# Fitting a helical minibinder to the phosphatase YihX

This site on alpha-D-glucose-1-phosphate phosphatase YihX, from Acidobacteriota, mixes small nonpolar side chains with polar and charged ones. The chemical problem for a binder is to cover the greasy surface without leaving polar groups buried and unpaired. All structures and binding effects here were computed, and only experiments could confirm them.

Target sequence: MQAAKALDESVLDNEDMTPRPSVLLFDLGGVLVDFSGVEDLRPLLPEVLDDEALLARWAACPHSLAYGAGQLTTDEFVPLFLRDWRIALEPAVFRTAWQGWVRGWLPGAAALIQELRPQYRLAALSNSNAAHWEQLARLGMLDAFDLALGSHELGVRKPDPDIYRQALRRLAVPAAEVSFFDDSAANVDAARGLGLQAVQVDGPDAVRRHLEAATLI

Starting 63-residue binder: MSEAFEILNRYVRRYDESGGRFPEEIFDEFLDAVEDFDSPTAAVLIDLLERYMANGGARAQAR

A model of the two together, with the target as the first chain:
């Protein structure tokens, strides 16, 4: 029997047909982790770009996309990025700045994780890259999770359905037993399409409010 | 900004050549060298060097 049998049952409240999760699967940036984002890039550029232009250029950057999908090593990515963006920093200095985009836990995240670990299996699924993942590991932040998965390791990024299929295989539980928290509507919608209990959240307080409202903590 | 980064790169090289034992006097020299840039530029340069030193310089990058 599939979860979609709810269509014949015409239920008023989805929650009655949803099993309690055994796994909480978290996006990192904007959910638990403070990434400074592209605003740290602006002061390094030779010309002034407004926010819209900067975001558009970032979104179109093939090197950043390839790096995030694990198609470039850090040593391949950095010179290409510096050249294309005309940043006159030494590669090692830029790499340090890039890793510094990982600023630490968002307020409340560490406490939330500590509260959840005894009750749930915790996992992470993040659109990331090798340098940021290295920094997360160096800061001991990946140790918060029983399984931490980055797009660069999986070879594909959210919201591609394949990333969720790979995550489910590694978690070895049915999709319906996974609660997924992400701040991107597109990522949440894609996860729902594969049967995960996906919720759009912004920050650790929103995660907590959802779990409390669902009587999961 | 290119001129500013050339100064920064010079002190990065000095930090790495020192094996990460950067005397306070040399950091003060850096502060004097960036003083003539506008405040936002100087702040960026100082932040970049401080982060580089805190991260361990070239030795950390080789990992």
């Amino acid at each position: 029997m599939q979860a979609a049998k709810a269509l014949d049952e015409s239920v008023l409240d989805n929650e009655d047909m949803t099993p309690r999760p055994s796994v909480l699967l978290f996006d990192l940036g904007g959910v638990l982790v403070d990434f400074s984002g592209v605003e740290d890039l602006r002061p390094l550029l030779p010309e002034v770009l407004d926010d819209e232009a900067l975001l558009a250029r970032w979104a179109a950057c093939p090197h950043s996309l390839a790096y995030g999908a694990g198609q470039l090593t850090t040593d391949e990515f950095v010179p290409l990025f510096l050249r294309d963006w005309r940043i006159a920093l030494e590669p090692a200095v830029f790499r340090t700045a890039w890793q510094g985009w990982v600023r630490g836990w968002l307020p409340g995240a560490a406490a939330l994780i500590q509260e959840l670990r005894p009750q749930y299996r915790l996992a992470a699924l993040s659109n990331s890259n090798a340098a940021h993942w290295e920094q997360l590991a160096r800061l001991g932040m990946l140790d918060a999770f029983d399984l931490a998965l980055g797009s660069h390791e999986l070879g594909v990024r959210k919201p591609d359905p394949d990333i969720y299929r790979q995550a489910l295989r590694r978690l070895a539980v049915p999709a319906a037993e996974v609660s997924f928290f992400d701040d991107s509507a597109a990522n949440v919608d894609a996860a729902r399409g594969l049967g995960l209990q996906a919720v759009q959240v912004d920050g650790p307080d929103a995660v907590r409010r959802h779990l409390e409202a669902a009587t999961l903590i | 900004m290119s001129e500013a980064f050339e100064i920064l790169n010079r002190y990065v090289r000095r930090y790495d050549e020192s094996g990460g034992r950067f005397p306070e006097e040399i950091f003060d020299e850096f502060l004097d060298a960036v003083e003539d840039f506008d405040s936002p530029t100087a702040a960026v340069l100082i932040d970049l060097l401080e982060r580089y030193m805190a991260n361990g310089g070239a030795r950390a990058q080789a990992r």

Mutations always refer to the binder. Each step was built on and compared with the current lead, initially the starting design.

## Step 1: F5L and V44Y

F5L with V44Y was predicted to stabilize the complex, making this variant the current lead. In binder helix 1, leucine kept phenylalanine's contacts with target L44, A88 and L89. In helix 3, valine had reached only target P43, whereas tyrosine also covered D40 and L44. That broader coverage may have helped, though neither mutation was tested alone.

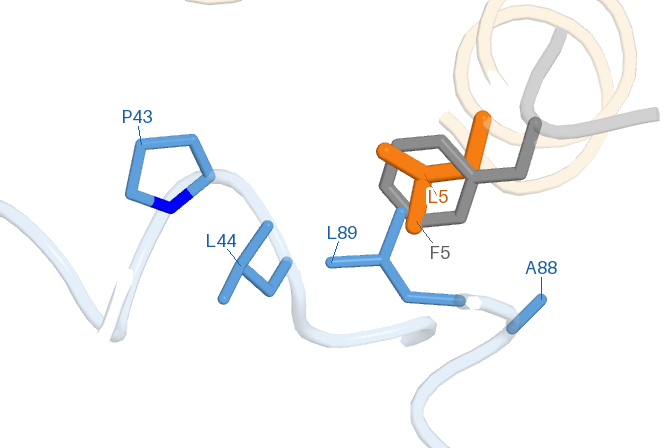
F5L beside target P43, L44, A88 and L89, with the old side chain gray, the new one orange and target residues blue. Only one of the repeated predictions is pictured each time, with dashes for its possible hydrogen bonds; the description keeps to bonds found in a majority of the models.

## Step 2: L5M, Y15F and Q61Y

Together, L5M, Y15F and Q61Y left predicted stability about the same and were not kept. Methionine retained leucine's partners, and helix 1 position 15 made no lasting target contact either way. In the binder's tail, Y61 traded glutamine's hydrogen bond to the target A92 backbone for new contacts with R95, Q99 and the T96 backbone, without a net gain for the trio.

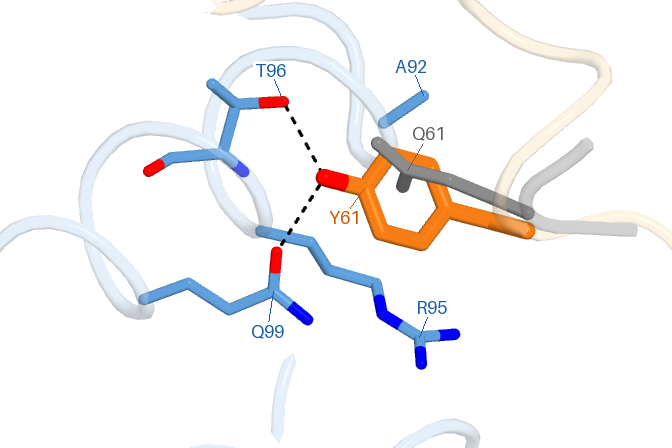
Q61Y with target A92, R95, T96 and Q99.

## Step 3: Y52A

Y52A was predicted to destabilize the complex severely. The helix 3 tyrosine had lain against target A92, V93 and T96, and with alanine no reliable binding arrangement emerged. A methyl group probably could not replace the ring's broad cover over these small side chains.

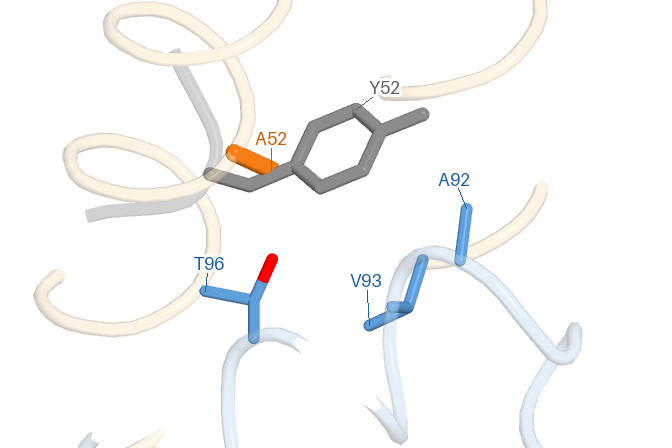
Y52A with target A92, V93 and T96.

## Step 4: L5M, T41Q and A60R

Combining L5M, T41Q and A60R was predicted to stabilize the complex greatly, and all three entered the current lead. Binder M5 kept the same nonpolar partners. On helix 3, T41 had made no persistent contact, but the longer glutamine touched target P43 and hydrogen-bonded to its backbone. In the tail, R60 approached target R138, a like-charge pairing that A60 had avoided. The new hydrogen bond looked the likeliest benefit, but this step could not apportion credit.

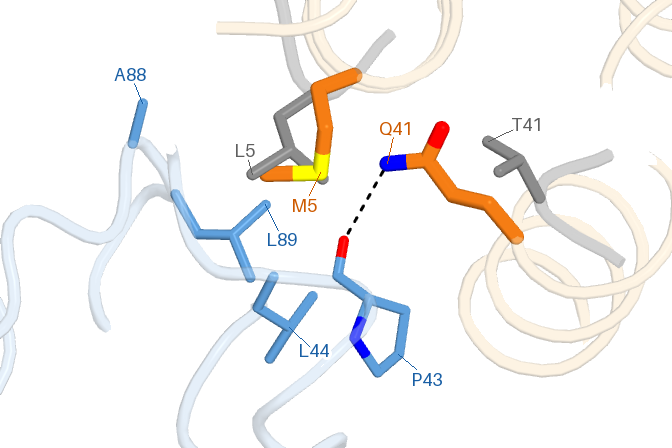
L5M and T41Q with target P43, L44, A88 and L89.

## Step 5: M5S, Y52W and Q61L

A large predicted destabilization followed M5S, Y52W and Q61L. Serine kept target A88 but lost L44 and L89. Tryptophan held target V93 and T96 but lost A92, while leucine gave up glutamine's contact and backbone hydrogen bond with A92. Any of these losses could have contributed.

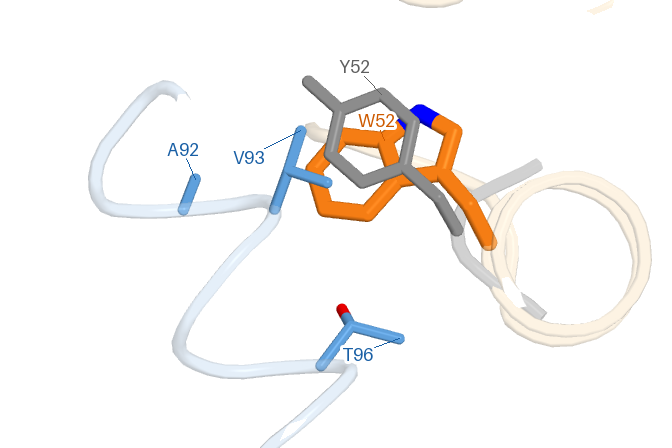
Y52W with target A92, V93 and T96.

## Step 6: N9Q and Q41S

The pair N9Q and Q41S was predicted to destabilize the complex. On helix 1, glutamine touched target L89 and E90 but lost asparagine's hydrogen bond to the A88 backbone. Serine lost hold of target P43. Both backbone bonds may have depended on an amide of suitable length.

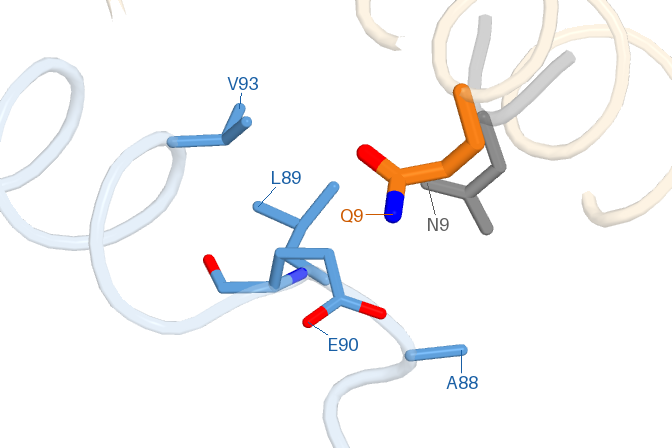
N9Q with target A88, L89, E90 and V93.

## Step 7: Q41T

Reverting one position with Q41T was predicted to destabilize the complex sharply. Both the contact and the hydrogen bond with target P43 vanished, as did binder Q61's bond to the target A92 backbone. This isolated the value of Q41: threonine, like serine, was presumably too short.

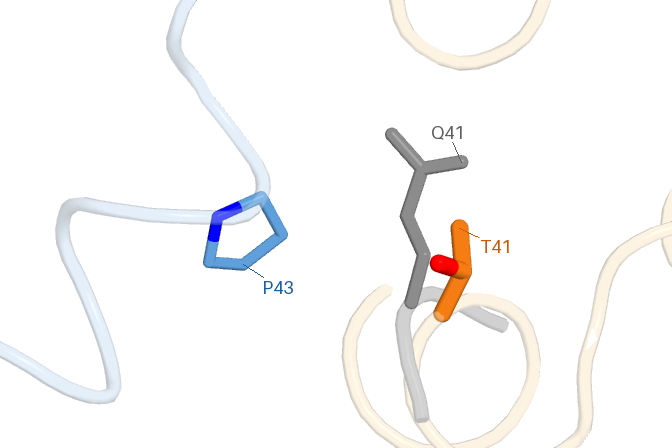
Q41T beside target P43.

## Step 8: Q61Y

On its own, Q61Y was predicted to stabilize the complex and joined the current lead. Tyrosine lost the bond to the target A92 backbone but still touched that residue, added R95, and hydrogen-bonded to T96 and Q99. A ring tipped with a hydroxyl plausibly suited this partly polar patch. Step 2 had included the same mutation without gain, so the surrounding sequence apparently mattered.

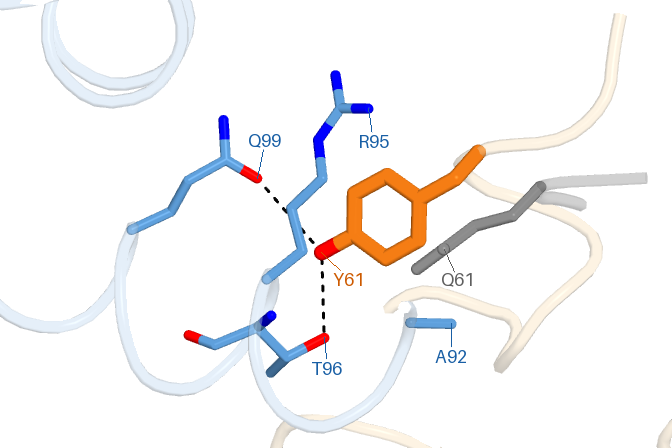
Q61Y with target A92, R95, T96 and Q99.

## Step 9: L8Y, L45F and R63H

L8Y, L45F and R63H were predicted to destabilize the complex heavily, leaving its geometry uncertain. Binder L8 in helix 1 had only grazed target L89 and V93, L45 in helix 3 had brushed target L44, and terminal R63 had no regular partner. The larger rings may have crowded the interface or the binder's own core.

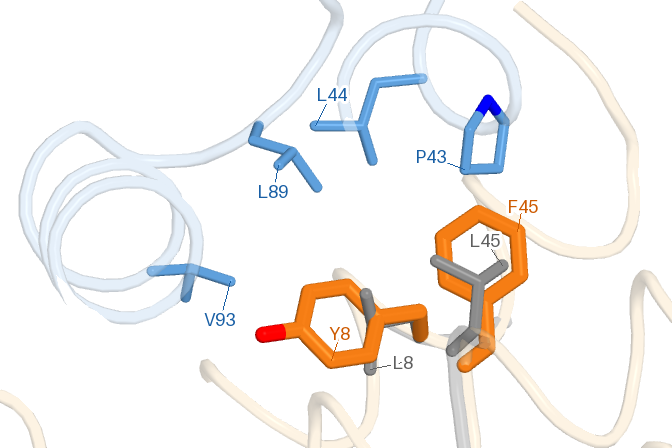
L45F and L8Y, overlaid on the earlier design's pose, with target P43, L44, L89 and V93.

## Step 10: Y61R

With Y61R, the complex was predicted to become much less stable. Arginine lost tyrosine's hydrogen bonds and only skimmed target R95. Binder R60 gained a bond to target Q99 but also sat near R95. Lost ring contacts and crowded positive charge were both plausible causes.

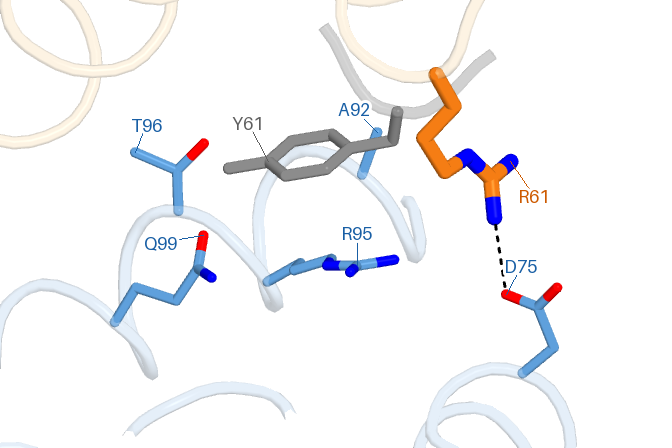
Y61R with target A92, R95, T96 and Q99.

## Step 11: V12F

V12F was predicted to destabilize the complex substantially. At this helix 1 position, both side chains touched target V93, so the contacts did not explain the result. The ring may simply have been too bulky.

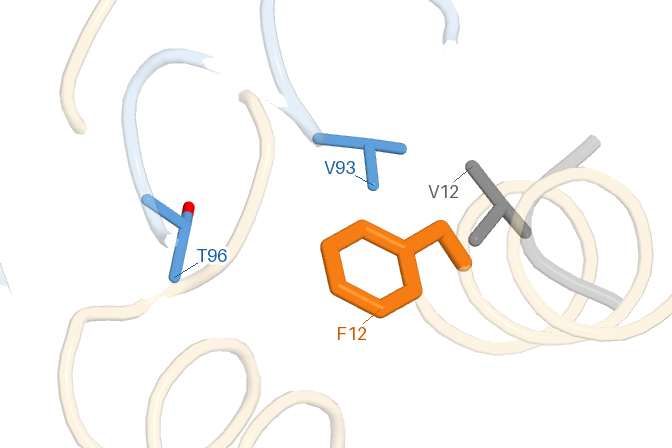
V12F with target V93 and T96.

## Step 12: Y44H and L48Y

Pairing Y44H with L48Y brought a steep predicted destabilization and no dependable binding mode. Binder Y44 had covered target D40, P43 and L44, while L48, a turn along helix 3, had nestled against target V93, T96 and A97. Histidine offered less nonpolar surface, and tyrosine may have overfilled leucine's space.

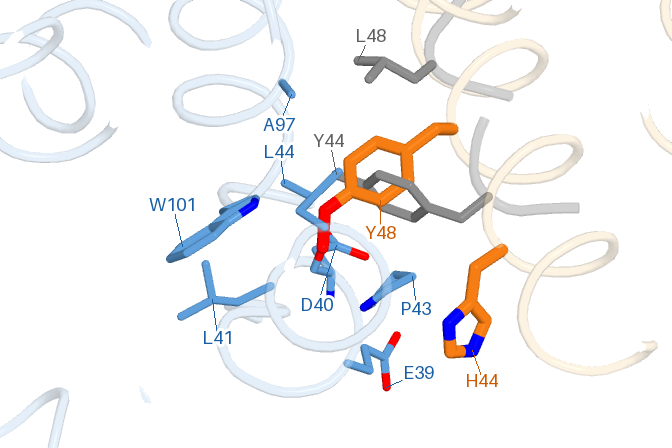
L48Y and Y44H with target residues including D40, P43, L44 and A97.

## Step 13: Q41M and R51L

Q41M and R51L were predicted to destabilize the complex markedly. Methionine still touched target P43, and leucine on helix 3 touched target T96, but the backbone hydrogen bonds that glutamine and arginine had made there were gone. Nonpolar contact apparently could not substitute for those donors.

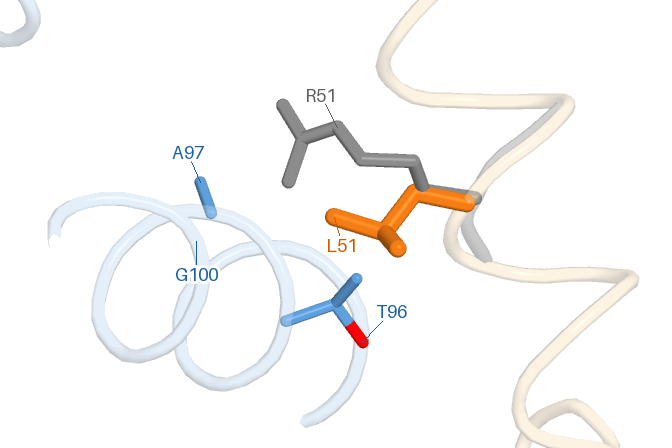
R51L with target T96, A97 and G100.

## Step 14: L48F, A58I and Y61W

The combination of L48F, A58I and Y61W was predicted to destabilize the complex drastically, with no trustworthy placement of the binder. All three added bulk: at binder L48's seat on target V93, T96 and A97, at loop residue A58 beside target A92, and at Y61, whose hydroxyl also disappeared. Crowding was possible, but no single cause stood out.

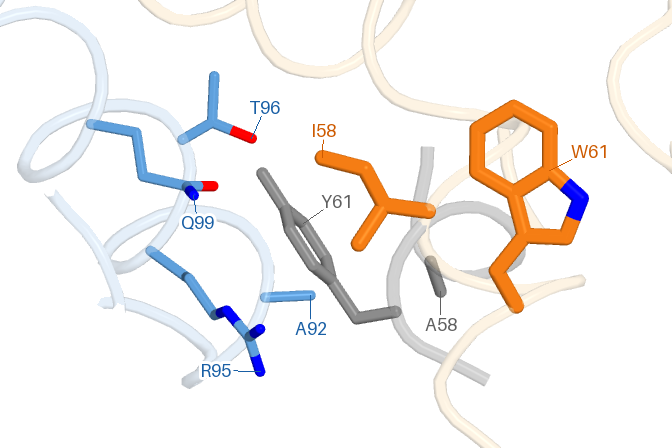
Y61W and A58I, overlaid on the earlier design's pose, with target A92, R95, T96 and Q99.

## Step 15: M1F, R51A and R63Y

For M1F, R51A and R63Y, the prediction was a destabilized complex. The binder's first residue moved from target A88 to P46, and the previously unengaged position 63 only grazed target D75. Alanine lost arginine's bond to the target T96 backbone, which the peripheral contacts seemingly failed to offset.

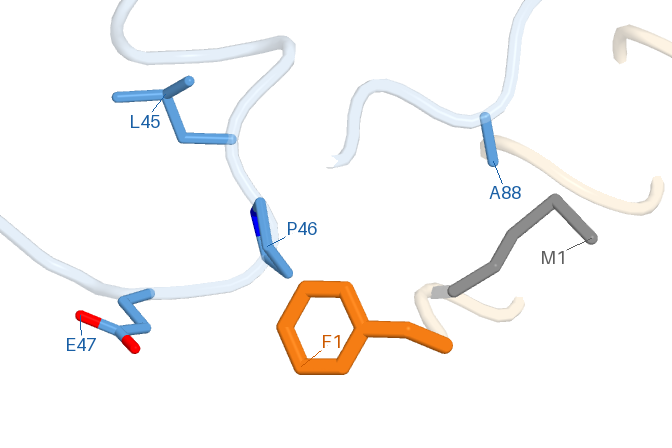
M1F with target L45, P46, E47 and A88.

## Step 16: L48M, R60I and Y61F

L48M, R60I and Y61F were predicted to destabilize the complex strongly, and the binder's position became unclear. Methionine reshaped the side chain facing target V93, isoleucine replaced the arginine lying against target R138, and phenylalanine lacked the hydroxyl for bonding to target T96 and Q99. Their effects could not be separated.

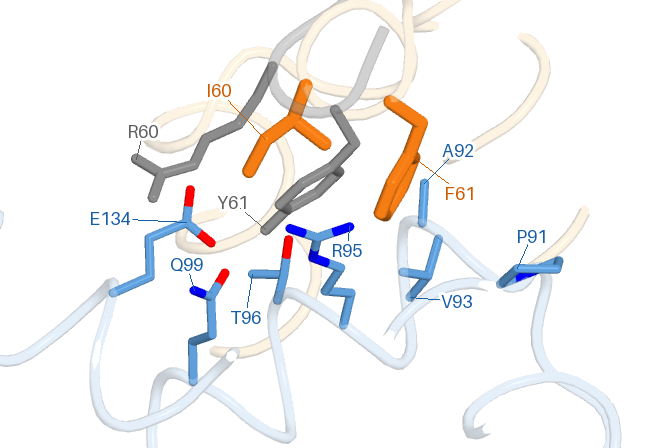
Y61F and R60I, overlaid on the earlier design's pose, with target residues including A92, R95, T96 and Q99.

## Step 17: M5E, L48H and Y52S

Introducing M5E, L48H and Y52S gave a major predicted destabilization, without a credible bound structure. Charged or polar groups replaced side chains that had covered target L44, L89, A92 and V93, probably stripping away much of the hydrophobic contact.

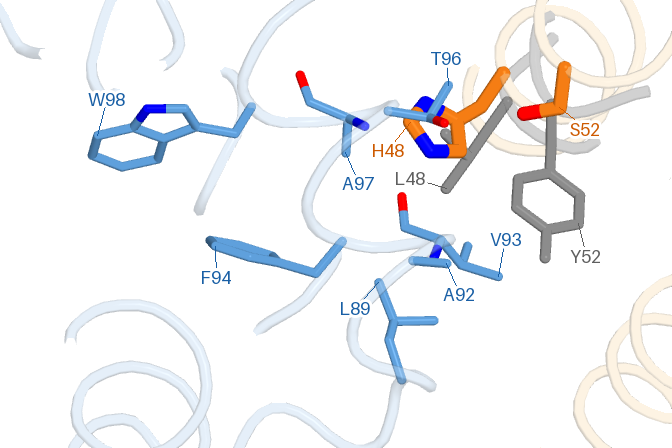
L48H and Y52S, overlaid on the earlier design's pose, with target residues including L89, A92, V93, T96 and A97.

## What this target wants from a binder

The best design came from step 8 and carried F5M, T41Q, V44Y, A60R and Q61Y. Its confidently modelled complex was predicted to be far more stable than the starting one.

Final sequence: MSEAMEILNRYVRRYDESGGRFPEEIFDEFLDAVEDFDSPQAAYLIDLLERYMANGGARRYAR

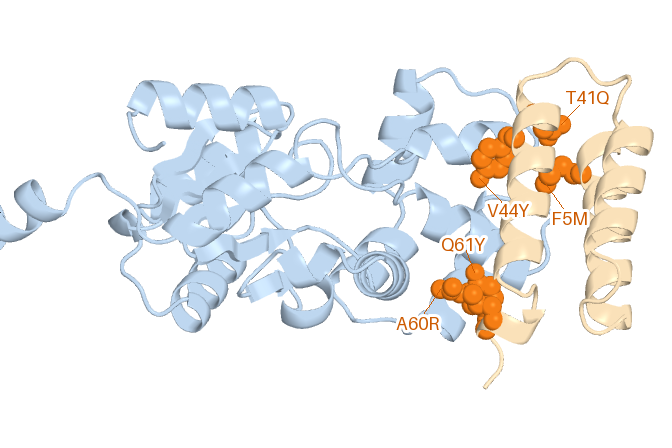
The whole final complex, with the target pale blue, the binder pale orange and side chains that differ from the start as orange spheres.

The predictions favored a closely fitted nonpolar center: binder M5 against target L44, A88 and L89, a compact V12 against target V93, and Y44, L48 and Y52 covering the surface from target P43 to A97. Around it, they favored hydrogen-bond donors that reached the target backbone, with binder N9 at A88, Q41 at P43 and R51 at T96. Binder Y61 supplied both a ring and a hydroxyl near target R95, T96 and Q99.

Single mutations supported V12, Q41, Y52 and Y61 most directly. The other preferences rested on combined changes, and binder R60 was never shown to help by itself. The predictions argued against shortening positions 41 or 52, enlarging position 12, placing arginine at 61, making the center polar, or exchanging backbone hydrogen bonds for nonpolar contact alone.